# Side-chain swaps in a minibinder against a bacterial thioredoxin domain-containing protein

The target was a bacterial thioredoxin domain-containing protein.

Target sequence: MKQLLKKISILTILFSFTIAGELELGSSIPLGDVKMTDISGKIVSLNDVKMENGLLVNFSCNTCPWVVAWQDRYNALAKASNKNKIGFITINPNARTRNRGESLDNMRDFSKKYGHDFLYAVDKDSKLAVAFGATHTPHIYLFNGSGKLVYRGAIDDNARKPSKVKNNYLMDAIKAVGKGKKIKIASTKSLGCEIKFAKK

Starting binder sequence: DDLSEDEKFALLMKKFEKEFKKNKKKLMYWDEKKGEYDYTEKSKKKFVKKFMEKNGVTDEEVKKMLLIFFKQYALQYAYE

Predicted starting complex, target first:
Amino acid sequence: MKQLLKKISILTILFSFTIAGELELGSSIPLGDVKMTDISGKIVSLNDVKMENGLLVNFSCNTCPWVVAWQDRYNALAKASNKNKIGFITINPNARTRNRGESLDNMRDFSKKYGHDFLYAVDKDSKLAVAFGATHTPHIYLFNGSGKLVYRGAIDDNARKPSKVKNNYLMDAIKAVGKGKKIKIASTKSLGCEIKFAKK
Amino acid sequence: DDLSEDEKFALLMKKFEKEFKKNKKKLMYWDEKKGEYDYTEKSKKKFVKKFMEKNGVTDEEVKKMLLIFFKQYALQYAYE
């Protein structure tokens, strides 16, 4: 009986630490009911955006050259997500620099400049980024229809030169989820700018 | 292990970030009229050019990204 109670205590502690880190494959959508304001003035949660086959969350911002280097891919990814009945949302977690190029007005100007046609919402106080364990922009999290994380990482393997992309990680993952197929490469390294978390 | 193009670029960007932080007091000034820190286009271009020369970088795409990174670091580090 004492050894069983010790095992339960150890497992409880380990589960707590696992929940506190970067979101692991198979995890549920964290903070799915938290409301955010997008650039059009809509109030949305992750659960509102999720569609029949899943949800794609992209942590992004206006001032990151890595985000800019991938600019020509986002509309095609959003279109492919919609075609595959996967909700698509981009989220700006940079609370510390909100008044230094990351405001809602700055986000509108950024979206207009690049002709982006998708949701782009404020992650107030970096709450979602903390819950996801996201560290950089861009950083992708793709959930399937059951709301389970099935892909995390980069968009593809060449930010600067789209013609030299060898691995279309995210496009392939979107198509696999849409067809109910297993994702072959489910986790990749996310290169980008560090998230400017809220001070505390 | 051979680094990807993006990984090599990320290492260069870490060097650039360090160099910016080291020199931010020379690069940034308080603009009394705007009530904020700012930088001149001349100082930005000179800093990027000097960094490229020091690191043997000649690629024009890299230069464009360094100019954008300068703006990001100015926004981020001026008050730190």

All structures and binding outcomes described here were predicted by computation, and none was measured in an experiment.

## Helix 3, facing the target's Pro65 and Arg160

Trial 1 swapped the binder's Gln72 to Tyr, and the variant was predicted to bind better than the start. Glutamine at this helix 3 position had rested against the target's Thr63 and Cys193. Tyrosine kept both, reached Cys64 and Pro65 as well, and hydrogen-bonded to Lys196. That bond did not persist in later models, so the ring's broader coverage of this patch was the likelier benefit. The variant became the working design.

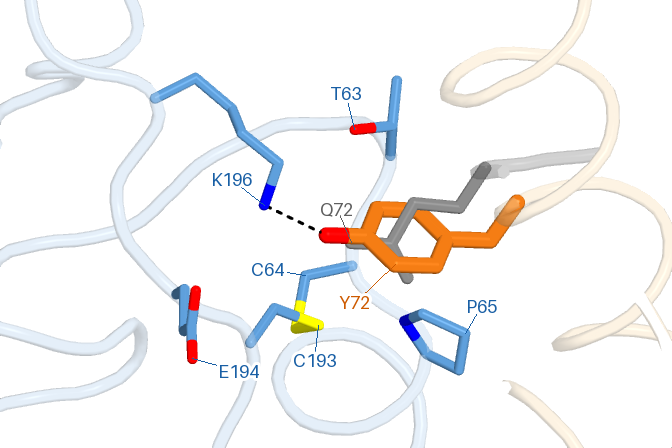
Gln72 to Tyr, with the old side chain in gray, the new one in orange, and target residues including Thr63, Cys64, Pro65, Cys193 and Lys196 in blue. These views use one predicted model apiece and draw its polar contacts as dashes; a bond that most other predictions lack is treated as absent in the text.

Trial 2 changed the binder's Val62 to Asp, which was predicted to bind far better. Valine, also on helix 3, had only grazed the target's Arg160, whereas aspartate formed a salt bridge with it. The binder's Asp6 gained a salt bridge to the same arginine, and Glu5 a backbone hydrogen bond. Binder Met65 picked up the target's Trp66, while Ala10 lost it and Gln76 lost its packing against target Lys196. The new carboxylate probably helped hold the arginine where both helices could engage it. Asp62 was kept.

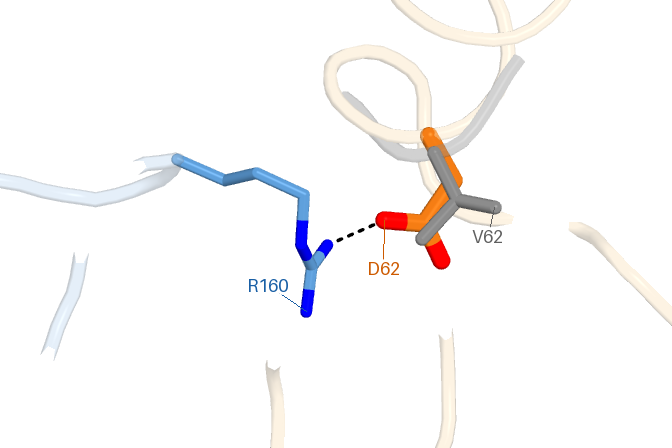
Val62 to Asp, beside the target's Arg160.

## Helices 1 and 3 around the target's Pro65, Trp66 and Arg160

In trial 3, swapping the binder's Glu5 to Leu left predicted binding about the same. This helix 1 residue bonded to the target's Arg160 through its backbone, which leucine could do equally well. The binder's Met65 lost touch with target Trp66 at no evident cost. The working design retained Glu5.

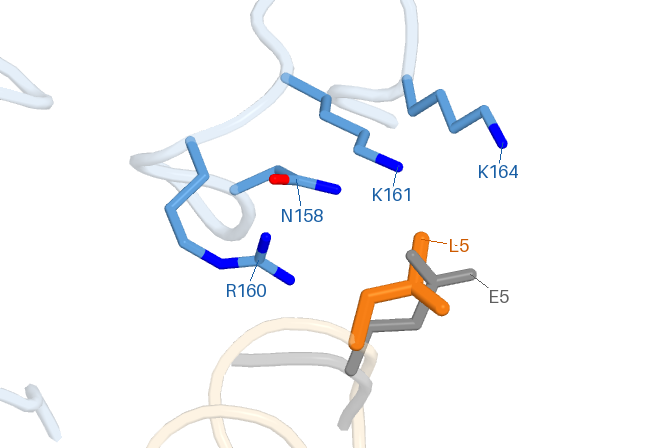
Glu5 to Leu, near the target's Asn158, Arg160, Lys161 and Lys164.

Trial 4 combined Phe9 to Tyr with Tyr72 to Leu, and this binder was predicted to bind far worse. On helix 1, Tyr9 lay against the target's Trp66 and Arg160 just as phenylalanine had. Leu72 held on to target Thr63 and Pro65 but no longer reached Cys64 or Cys193. The binder also lost the bonds from Glu5 and Asp6 to Arg160, and the contact from Met65 to Trp66. Removing the ring at 72 was a plausible cause, though neither swap was tested alone. Both were dropped.

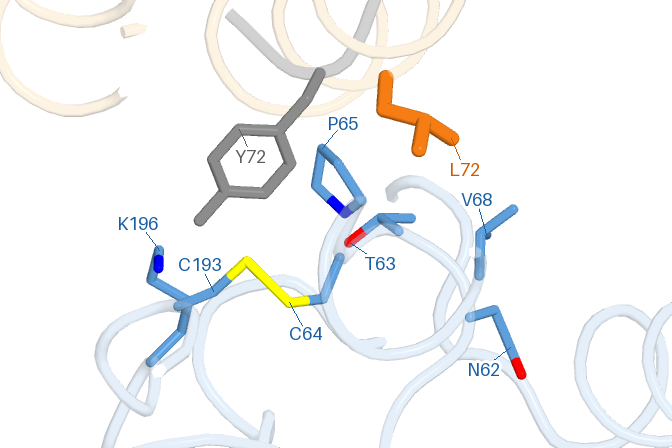
Tyr72 to Leu, among target residues including Thr63, Cys64, Pro65 and Cys193.

Trial 5 paired Met13 to Gln with Ile68 to Leu, and the binder was predicted to bind better. Met13, on helix 1, had made no consistent contact, while glutamine hydrogen-bonded to the target's Trp66. Tryptophan is mostly hydrophobic, but its ring NH can donate a bond to an amide oxygen. On helix 3, Leu68 kept isoleucine's contact with target Pro65 and added target Val68. Either change could have supplied the gain, and both entered the working design.

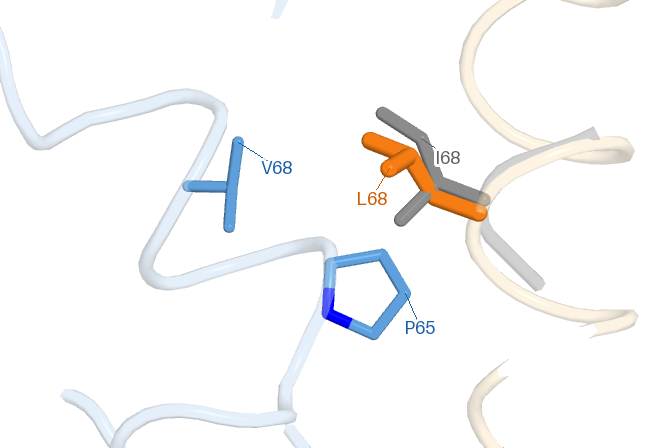
Ile68 to Leu, next to the target's Pro65 and Val68.

Trial 6, Glu5 to Gln together with Met65 to Gln, gave a binder predicted to bind worse. In the working design, Glu5 now formed salt bridges with the target's Lys161 and Lys164 besides its backbone bond to Arg160, and neutral Gln5 merely brushed these residues. Met65 had stretched from helix 3 across target Pro65, Trp66 and Arg160, but Gln65 touched only the arginine. Elsewhere, binder Glu61 lost target Lys161 and binder Tyr79 gained target Arg100. Lost charge pairing, lost hydrophobic contact or both could explain the decline. Neither swap was kept.

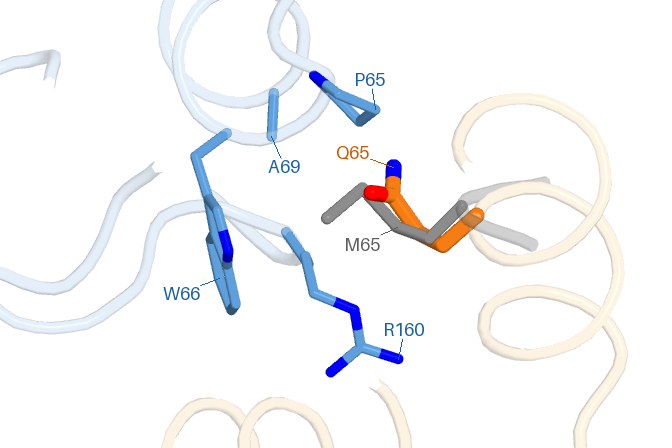
Met65 to Gln, with the target's Pro65, Trp66, Ala69 and Arg160.

Trial 7 changed the binder's Asp6 to Thr and Met65 to Leu, and was predicted to bind worse. Asp6, on helix 1, had leaned on the target's Trp66, bonded to the Ala159 backbone and paired with Arg160. Threonine stayed against Trp66 but bonded to the Asp157 backbone instead and offered no charge. Leu65 kept target Pro65 and Arg160 while losing Trp66. The binder's Glu5 also lost its bond to Arg160. New contacts from binder Ala10 to Trp66 and binder Asp59 to Arg160 apparently did not compensate. The two swaps' effects could not be separated, and both were set aside.

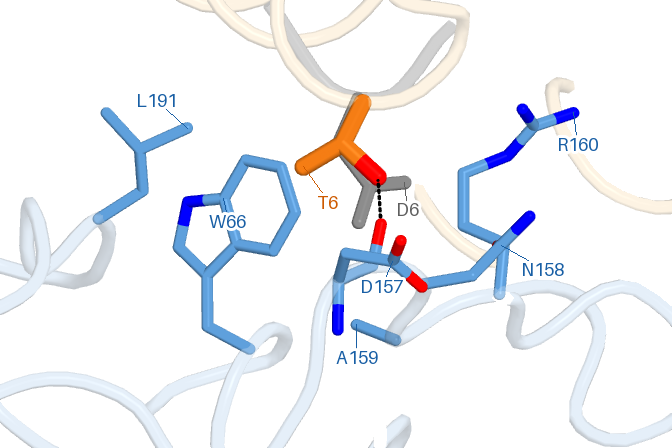
Asp6 to Thr, near target residues including Trp66, Asp157, Ala159 and Arg160.

## Helix 3 along the target's Thr63 and Val68

With Tyr72 to Ile and Leu75 to Asp, the trial 8 binder was predicted to bind far worse. Of the target patch that tyrosine had covered, isoleucine reached only Thr63. Asp75 traded leucine's contact with Thr63 for a salt bridge and a backbone hydrogen bond with target Arg100. Binder Phe69 also came away from target Trp66, and binder Glu61 from target Lys161. As in trial 4, a smaller aliphatic residue at 72 accompanied a large loss, which suggested that the ring mattered, although Asp75 may have contributed. The working design stayed as it was.

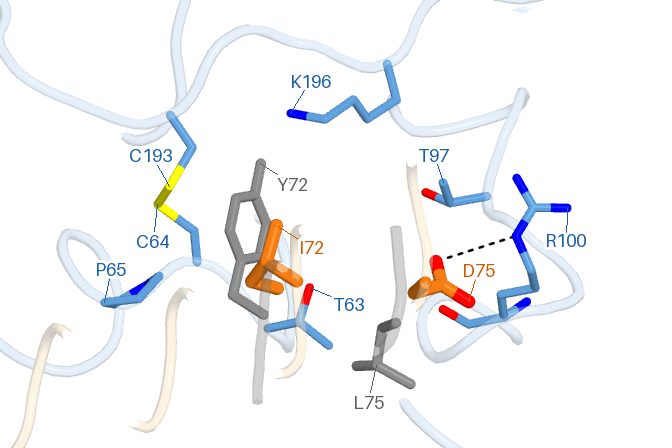
Tyr72 to Ile and Leu75 to Asp, with target residues including Thr63, Pro65, Arg100 and Cys193.

Trial 9 took the binder's Leu68 to Phe, with no appreciable change in predicted binding. Both side chains sat against the target's Pro65 and Val68, so the larger ring found no new partner. Leu68 remained.

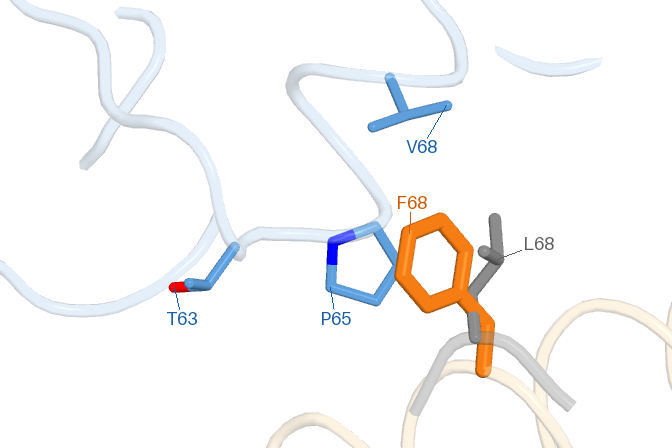
Leu68 to Phe, beside the target's Thr63, Pro65 and Val68.

## Helix 1 between the target's Trp66 and the Arg160 loop

Trial 10 swapped the binder's Asp6 to His, which was predicted to bind worse. Histidine touched a wider stretch of the target, taking in Trp66, Trp70, Asn158, Ala159 and Leu191. However, it made neither aspartate's hydrogen bond to the Ala159 backbone nor its salt bridge to Arg160, and binder Glu5 lost its backbone bond to that arginine. Polar bonds to this loop seemed to be worth more than extra surface contact. Histidine was not carried forward.

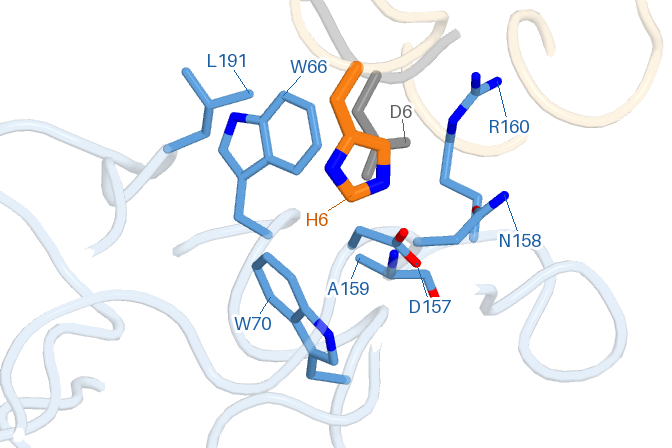
Asp6 to His, among target residues including Trp66, Trp70, Ala159, Arg160 and Leu191.

In trial 11, the binder's Asp6 went to Asn, and predicted binding was about level with the working design. Asparagine gave up the salt bridge but hydrogen-bonded to the target backbone at Asp157 and Ala159, while nestling against Trp66 and Trp70. Binder Glu5 gained a salt bridge to Arg160 and a contact with Asn158. A charge at position 6 thus appeared dispensable when a similarly shaped residue kept the Ala159 bond and a neighbor paired with the arginine. Asp6 stayed in place.

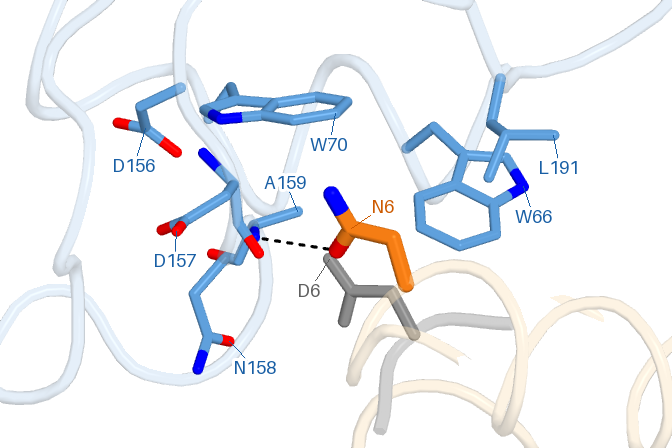
Asp6 to Asn, with target residues including Trp66, Trp70, Asp157 and Ala159.

Trial 12, the binder's Gln13 to Phe, was predicted to bind far worse. Phenylalanine replaced the hydrogen bond to the target's Trp66 with nonpolar contact. Meanwhile, binder Asp6 gained target Leu191 and binder Glu61 lost target Lys161. This single swap suggested that Trp66 favored a polar partner here, consistent with trial 5. The ring's bulk may also have been awkward, since the contacts alone did not fully explain so large a drop. Gln13 was retained.

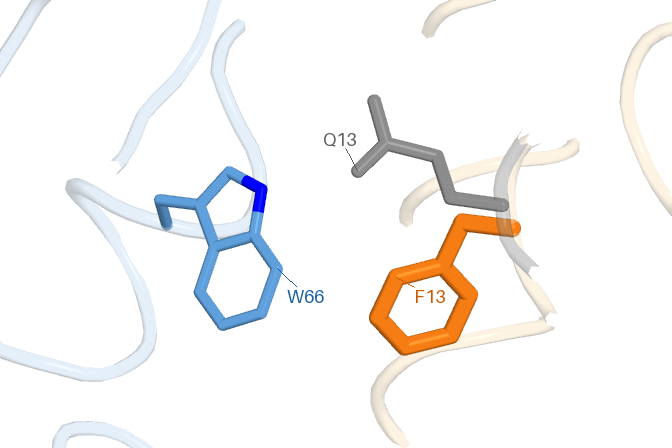
Gln13 to Phe, next to the target's Trp66.

Trial 13 joined Asp6 to Lys with Asp62 to Val, and the resulting binder was predicted to bind far worse. Lys6 touched only the target's Asp157, giving up Trp66, Ala159 and Arg160. Val62 scarcely reached Arg160, and binder Glu5 lost its backbone bond there too. Trial 2 had already shown the value of aspartate over valine at 62, and a positive lysine near the arginine may have added to the loss. Neither swap was adopted.

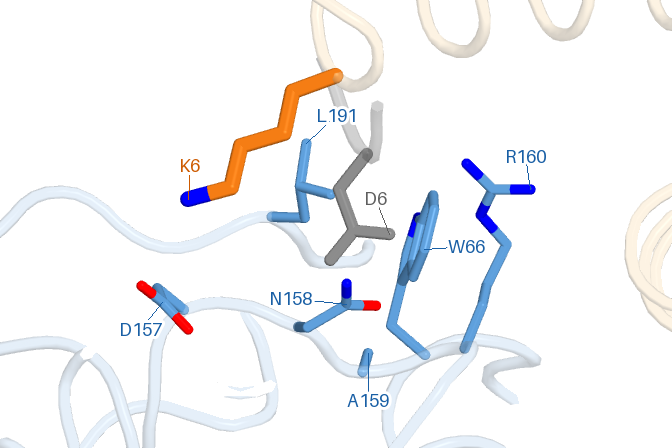
Asp6 to Lys, near target residues including Trp66, Asp157, Ala159 and Arg160.

## The flanks near the target's Lys161 and Arg100

Trial 14 changed the binder's Glu61 to Asp and Leu68 to Ala, and predicted binding hardly moved. On helix 3, Asp61 added a salt bridge to the contact that glutamate had made with the target's Lys161. Ala68 kept target Pro65 but fell short of target Val68. A gain may have offset a loss, or both changes may have mattered little. The working design was unchanged.

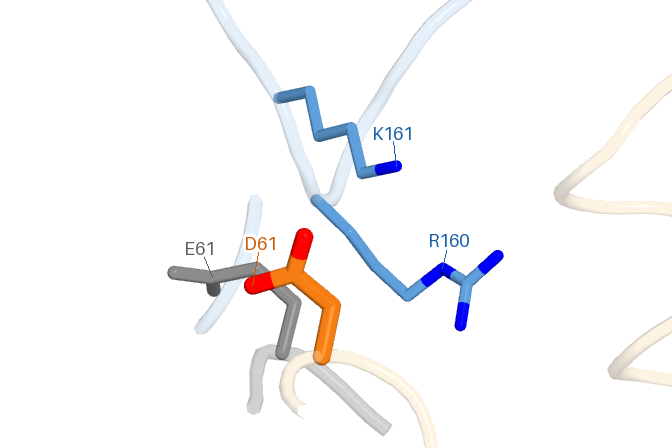
Glu61 to Asp, beside the target's Arg160 and Lys161.

The trial 15 binder, carrying Phe9 to Leu and Glu61 to Leu, was predicted to bind about as well as the working design. Leu9 preserved phenylalanine's contacts with the target's Trp66 and Arg160, and Leu61 touched Arg160 in addition to Lys161. Binder Ala10 gained contact with Trp66 as Met65 lost it, and Asp6 lost its salt bridge to Arg160. At least in this pairing, position 9 did not seem to need an aromatic ring. Neither swap was carried forward.

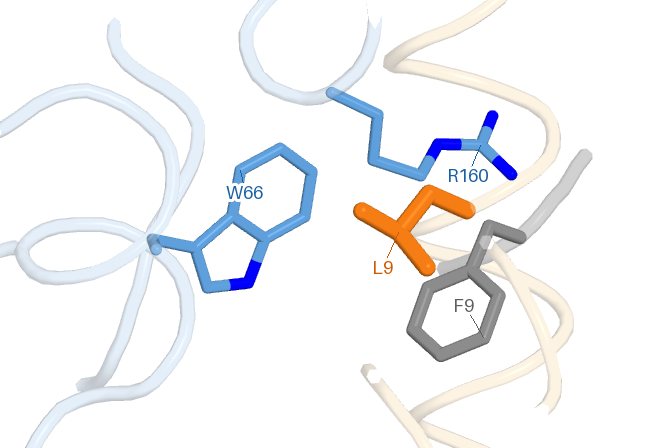
Phe9 to Leu, with the target's Trp66 and Arg160.

Trial 16 swapped the binder's Gln76 to Tyr and made little difference to predicted binding. Glutamine, near the end of helix 3, had made a backbone hydrogen bond with the target's Arg100. Tyrosine instead bonded to target Thr63 and Glu102 and lay against Thr97, while binder Asp6 added packing against target Ala159. The new contacts brought no clear advantage, perhaps because they only replaced bonds to Arg100 and to water. Gln76 was kept.

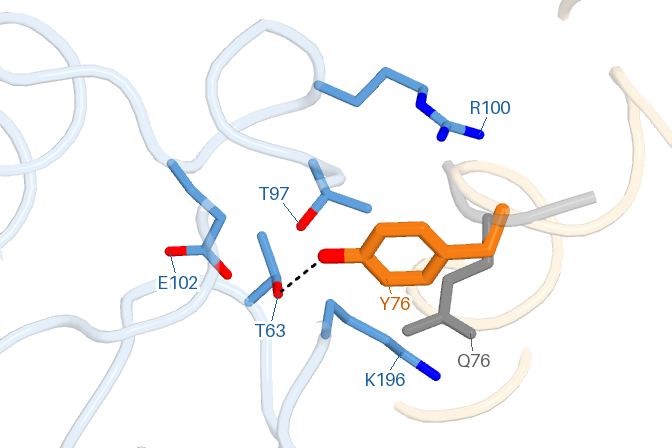
Gln76 to Tyr, among the target's Thr63, Thr97, Arg100, Glu102 and Lys196.

## The interface as a whole

The best design overall was the working design from trial 5, which was predicted to bind far better than the start and had a confidently modelled interface. It carried Met13 to Gln, Val62 to Asp, Ile68 to Leu and Gln72 to Tyr.

Final binder sequence: DDLSEDEKFALLQKKFEKEFKKNKKKLMYWDEKKGEYDYTEKSKKKFVKKFMEKNGVTDEEDKKMLLLFFKYYALQYAYE

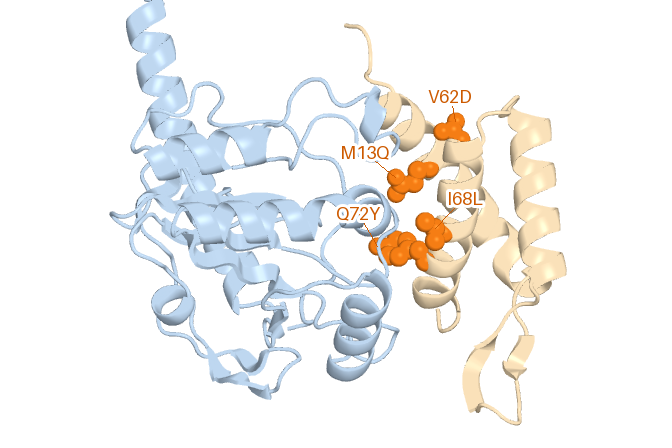
The whole final complex, with the target in pale blue, the binder in pale orange, and the side chains that differ from the start as orange spheres.

The predictions favored a binder that met the target's Arg160, Lys161 and Lys164 with acidic side chains. Asp62 had the clearest support, with Glu5 and Asp59 supplying further salt bridges. Binder position 6 suited a short polar residue, Asp or Asn, able to bond to the backbone of the target's loop.

Around the target's Pro65 and Trp66, the preferred models placed hydrophobic residues at binder positions 9, 65, 68 and 69, though 69 was never varied, and a hydrogen-bonding glutamine at 13. Tyrosine at binder position 72 best covered the target patch from Thr63 to Pro65 along with Cys193. Binder positions 5, 9, 61, 68 and 76 each tolerated some change.

The predictions argued against valine at binder position 62, histidine at 6 and phenylalanine at 13. With less certainty, because the swaps came in pairs, they also disfavored leucine or isoleucine at 72, threonine or lysine at 6, and replacing Met65.